Mutating an antibody Fv against a Rap1a domain protein

The target is a Rap1a immunity protein domain-containing protein from Rhodobacterales, possibly just one domain of it. Its site spans helices and neighbouring loops.

Target: MPRVNLALFMALIWPHTSFGAESPDFPVVHGRRPVVAEPFLRTGDAVALCLRRERQSQDYCNGLVRGYADYVVIRKKACIPATVTPQELVAVFAGPHVVVSTGYIDDLPAFETAVEMFISHFPCD

Starting Fv: VH: EVQLVQSGAEVKKPGSSVKVSCKASGGFFINVGISWVRQAPGQGLEWMGGISPVYGIKNYAQKFQGRVTITADESTSTAYMELSSLRSEDTAVYYCARHNRKDNPEPEDVGSWGQGTLVTVSS VL: NFMLTQPHSVSESPGKTVTISCTRSSGSIGFYGVYWYQQRPGSAPTTVIYRNDKRPSGVPDRFSGSIDSSSNSASLTISGLKTEDEADYYCQSVDLVAAVMVFGGGTKLTVL

All structures and binding effects here are computed, not measured. Numbering runs sequentially along each chain. Binder residues carry VH or VL, and all others are the target's. Each variant is made from the incumbent, the best design so far.

1. VH Arg101 touches Ser101, and VL Leu96 rests against His97, Ile105 and Met117. Is VH Arg101→Val/VL Leu96→Ile predicted to be better, worse or tied? Worse. No reliable pose emerges, so contacts cannot explain why.

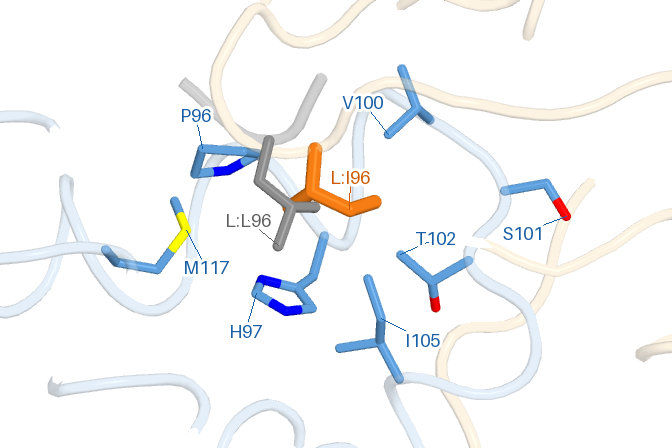
VL Leu96→Ile, old side chain gray and new orange, with target His97, Ile105 and Met117 in blue. Throughout, dashed lines are the polar contacts of just the one model drawn; the text follows the consensus of the predictions, so the two can differ.

2. VL Phe31 lies against Leu108, Glu112, Thr113 and Glu116, while VL Val100 grazes the target's Val100. Is VL Phe31→Ser/VL Val100→Arg affinity-enhancing, reducing or neutral in prediction? Reducing. The modelled complex is too uncertain to implicate either mutation.

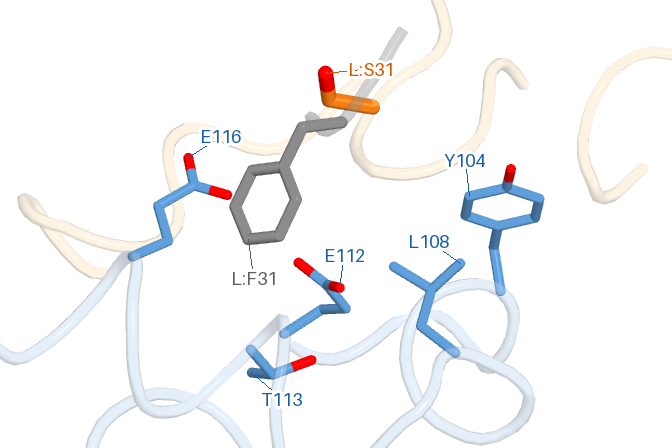
VL Phe31→Ser, with target Leu108, Glu112, Thr113 and Glu116.

3. VH Gly33 has no lasting contact, and VH Asp103 forms a salt bridge with Arg42 but sits near Asp107. Does VH Gly33→Asn/VH Asp103→Lys impair predicted binding? Not at all: it is greatly enhanced, and this becomes the incumbent. VH Asn33 hydrogen-bonds to the backbone of Val98, Val99 and Ser101, while VH Lys103 pairs with Glu38. Both backbone anchoring and relief of repulsion from Asp107 may contribute.

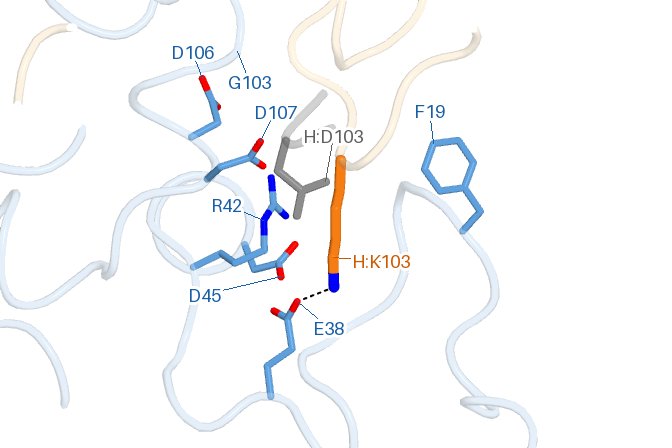
VH Asp103→Lys, with target Glu38, Arg42 and Asp107.

4. VH His99 touches Thr102, and VL Phe31 covers the patch around Thr113. Would the Fv bind better or worse after VH His99→Tyr/VL Phe31→Ser? Neither, by prediction, so the incumbent stays. The tyrosine still meets Thr102, while the serine only brushes Tyr104 and Leu108, suggesting that the phenyl ring is dispensable here.

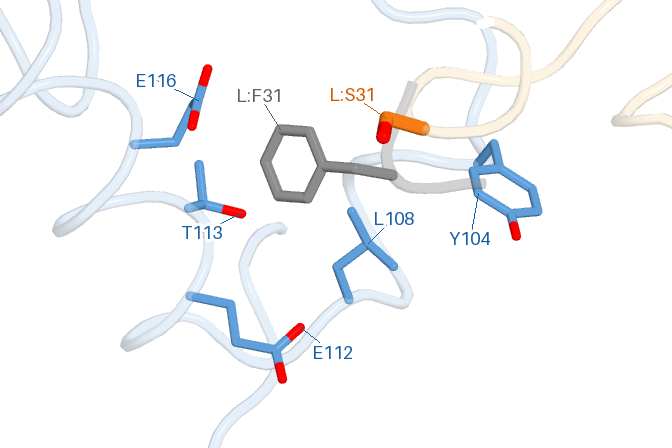
VL Phe31→Ser, with target Tyr104, Leu108 and Glu116.

5. VH Asn100 skims Thr102 and Gly103, and VL Leu96 sits against His97, Ile105 and Met117. How does VH Asn100→Ser/VL Leu96→Glu compare in predicted affinity? It falls short of the incumbent. The serine stays peripheral. The glutamate hydrogen-bonds to Ser120 but approaches Glu116, probably trading hydrophobic packing for repulsion.

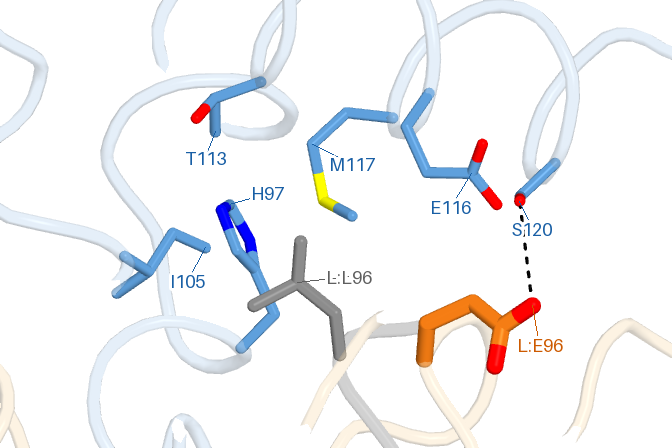
VL Leu96→Glu, with target Ile105, Glu116, Met117 and Ser120.

6. Beside the peripheral VH Asn100, VH Arg101 touches Ser101 and now pairs with Asp106. Is VH Asn100→Phe/VH Arg101→Lys worth synthesizing for tighter binding? Probably not: predicted binding is about the same, and the incumbent stays. The phenylalanine hardly reaches Gly103. The lysine hydrogen-bonds to Ser101 and keeps the salt bridge, so either positive side chain seems to serve.

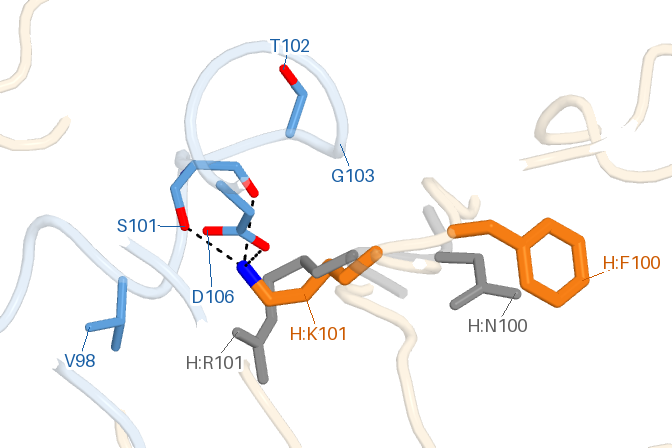
VH Asn100→Phe/VH Arg101→Lys, with target Ser101, Gly103 and Asp106.

7. VH Asn104 has no regular partner, whereas VL Tyr32 hydrogen-bonds to Glu116. Does VH Asn104→Asp/VL Tyr32→Leu rate as better, worse or a tie? Far worse, in prediction. The aspartate finds no partner either, and the leucine meets Ile105 but cannot bond to Glu116. Losing the hydroxyl may matter, as may the accompanying loss of packing by VH Arg101.

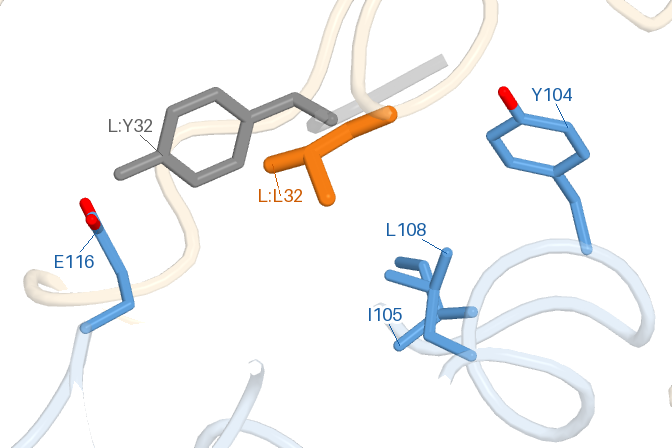
VL Tyr32→Leu, with target Ile105 and Glu116.

8. VH Arg101 pairs with Asp106, and VL Gly33 just reaches Tyr104. Would you class VH Arg101→Phe/VL Gly33→Tyr as enhancing, reducing or neutral for modelled affinity? Strongly reducing. The phenylalanine meets Thr102, and the tyrosine touches Tyr104 and bonds to Asp107. However, the pose shifts, and VH Asn33 exchanges its Val98 and Ser101 bonds for others. Lost charge or added bulk could be responsible.

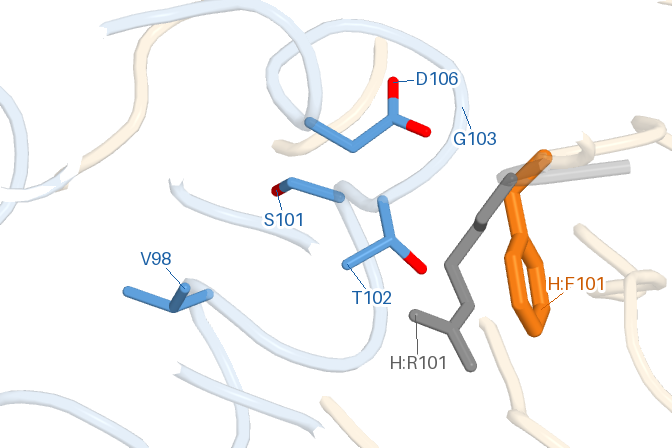
VH Arg101→Phe, with target Ser101, Thr102 and Asp106.

9. VH Asn33 bonds to the target's backbone, and VL Phe31 covers the Thr113 patch. Is predicted binding impaired by VH Asn33→Ala/VL Phe31→Ile? Yes, severely. The new residues merely graze Val99 and Tyr104, respectively. Since variant 4 tolerates losing the ring, the missing asparagine amide is the likelier cause.

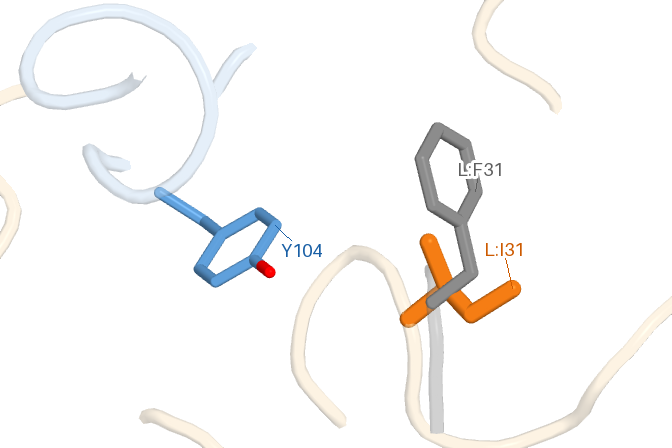
VL Phe31→Ile beside target Tyr104, with the old binder laid onto the new pose.

10. VH Lys103 pairs with Glu38, and VL Phe31 reaches from Leu108 to Glu116. Is binding better or worse after VH Lys103→Phe/VL Phe31→Lys? It is expected to be similar, and neither mutation is kept. VH Phe103 leans on Leu108 and bonds through its backbone to Asp107, while VL Lys31 pairs with Glu116. These gains may offset the lost Glu38 bridge.

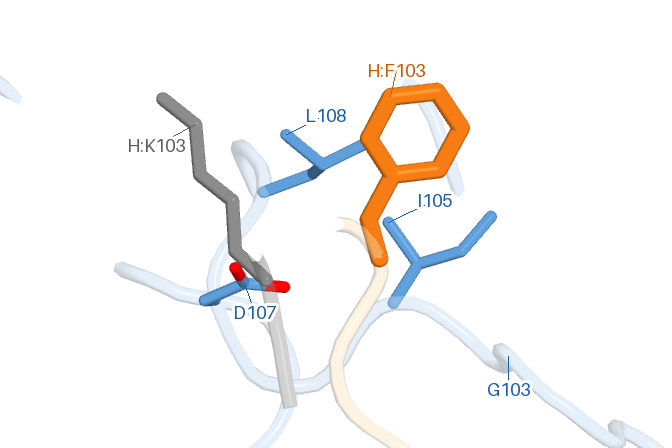
VH Lys103→Phe near target Asp107 and Leu108, with the old binder laid onto the new pose.

11. VH Asn33 holds the backbone around Val99, and VH Lys103 meets Glu38 and Arg42. Where does VH Asn33→Lys/VH Lys103→Phe stand in computed affinity? Far below the incumbent. There is no dependable pose to inspect, but variant 10 accommodates VH Phe103, which casts suspicion on replacing the asparagine.

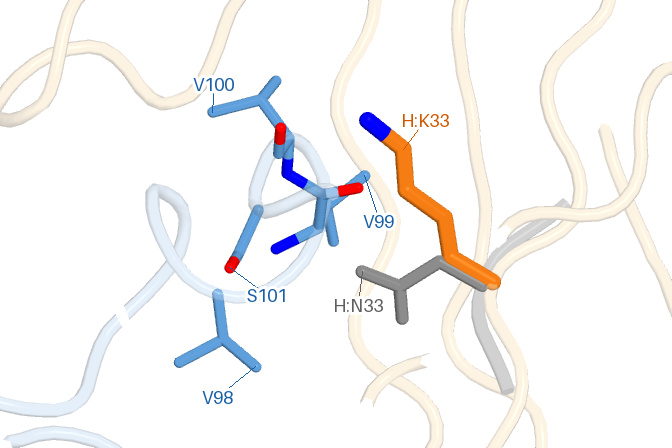
VH Asn33→Lys, laid onto the earlier pose, with target Val98, Val99 and Ser101.

12. VH Ile30 lacks a stable contact, and VL Phe31 rests on the patch that includes Glu116. Is VH Ile30→Glu/VL Phe31→Lys worth making for tighter binding? Likely so: predicted binding improves, and it becomes the incumbent. VH Glu30 forms a salt bridge with Arg52, and VL Lys31 another with Glu116. Complementary charges plausibly explain the gain, though neither is isolated.

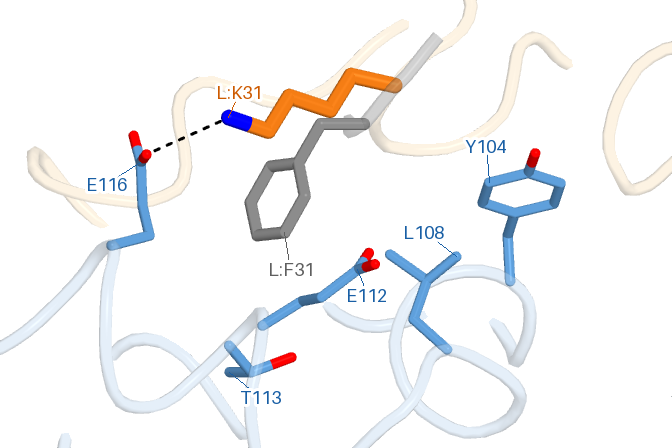
VL Phe31→Lys, with target Leu108, Glu112 and Glu116.

13. VL Gly33 brushes Tyr104, to which VL Asn52 hydrogen-bonds. Is VL Gly33→Phe/VL Asn52→Trp better, worse or tied? Far worse, as modelled. Both rings touch Tyr104, and the phenylalanine also meets Thr102 and Gly103. The hydrogen bond disappears, as does packing between VL Arg51 and Tyr104, suggesting that bulk disrupts this loop's fit.

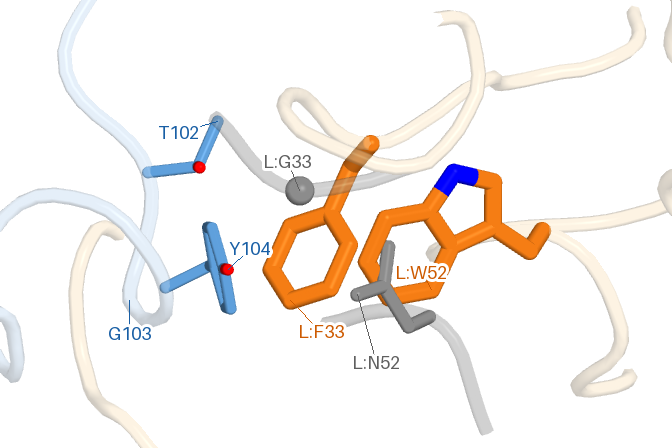
VL Gly33→Phe/VL Asn52→Trp, with target Thr102, Gly103 and Tyr104.

14. VH Tyr55 touches Leu51, and VH Ile57 touches Leu51 and Val99. Is VH Tyr55→Phe/VH Ile57→Lys expected to enhance, reduce or preserve affinity? To enhance it, making this the incumbent. The phenylalanine lies against Ala48 and Leu51, and the lysine against Leu51 and Val98. A ring without its hydroxyl and lysine's long hydrocarbon stem may both suit this nonpolar surface.

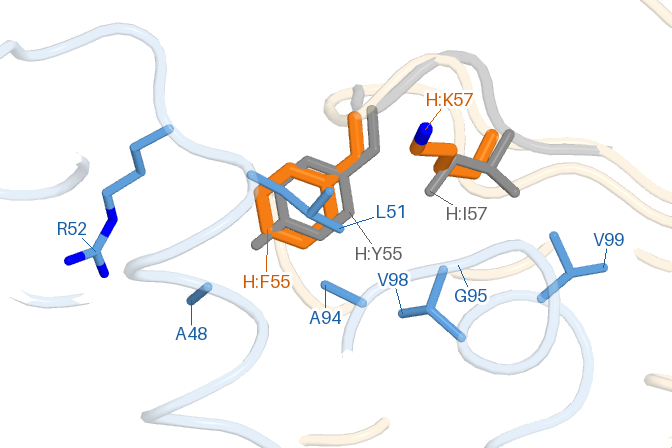
VH Tyr55→Phe/VH Ile57→Lys, with target Ala48, Leu51 and Val98.

15. VH Glu30 pairs with Arg52, and VL Lys31 with Glu116. Does VH Glu30→Ile/VL Lys31→Val impair predicted binding? Yes, greatly. The isoleucine has no consistent partner, and the valine only skims Tyr104 and Leu108. Losing both salt bridges is the likely reason.

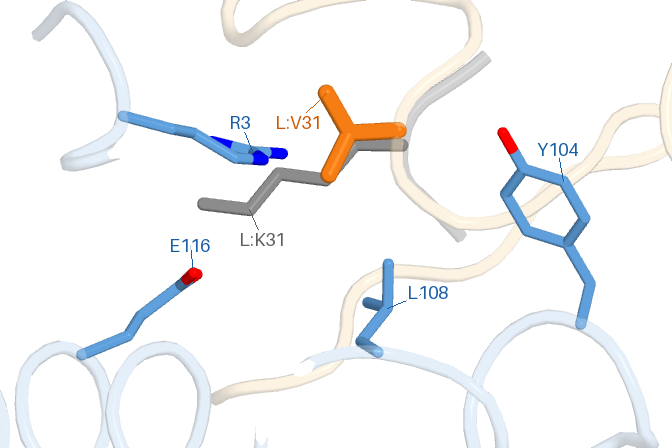
VL Lys31→Val, with target Tyr104, Leu108 and Glu116.

The best design overall is variant 14, predicted to bind far better than the start. It carries VH Ile30→Glu/Gly33→Asn/Tyr55→Phe/Ile57→Lys/Asp103→Lys and VL Phe31→Lys.

Its sequence: VH: EVQLVQSGAEVKKPGSSVKVSCKASGGFFENVNISWVRQAPGQGLEWMGGISPVFGKKNYAQKFQGRVTITADESTSTAYMELSSLRSEDTAVYYCARHNRKKNPEPEDVGSWGQGTLVTVSS VL: NFMLTQPHSVSESPGKTVTISCTRSSGSIGKYGVYWYQQRPGSAPTTVIYRNDKRPSGVPDRFSGSIDSSSNSASLTISGLKTEDEADYYCQSVDLVAAVMVFGGGTKLTVL

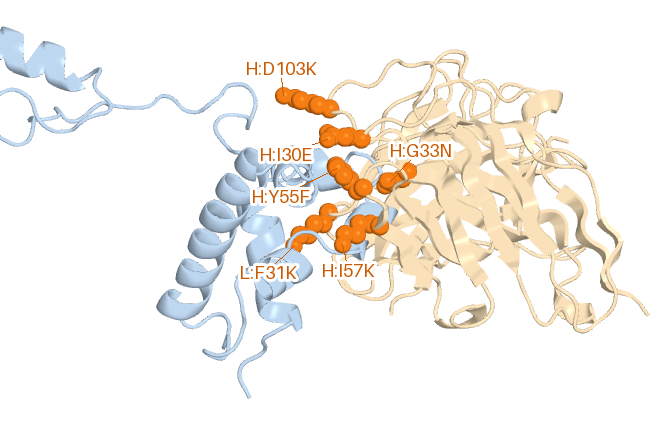
The final complex, target pale blue and binder pale orange, with side chains that differ from the start as orange spheres.

Mutations come in pairs here, so individual roles remain inferences. The predictions favor an asparagine at VH 33 to bond with the target's backbone, surrounded by matched charges: negative at VH 30 for Arg52, and positive at VH 101, VH 103 and VL 31 for Asp106, Glu38 and Glu116, respectively. They also favor nonpolar contact from VH Phe55 and the stem of VH Lys57 near Leu51, leucine at VL 96, and hydrogen bonds from VL Tyr32 and VL Asn52. They argue against alanine or lysine at VH 33, acids beside Asp107 or Glu116, and large rings at VL 33 and VL 52, even where those rings add contacts.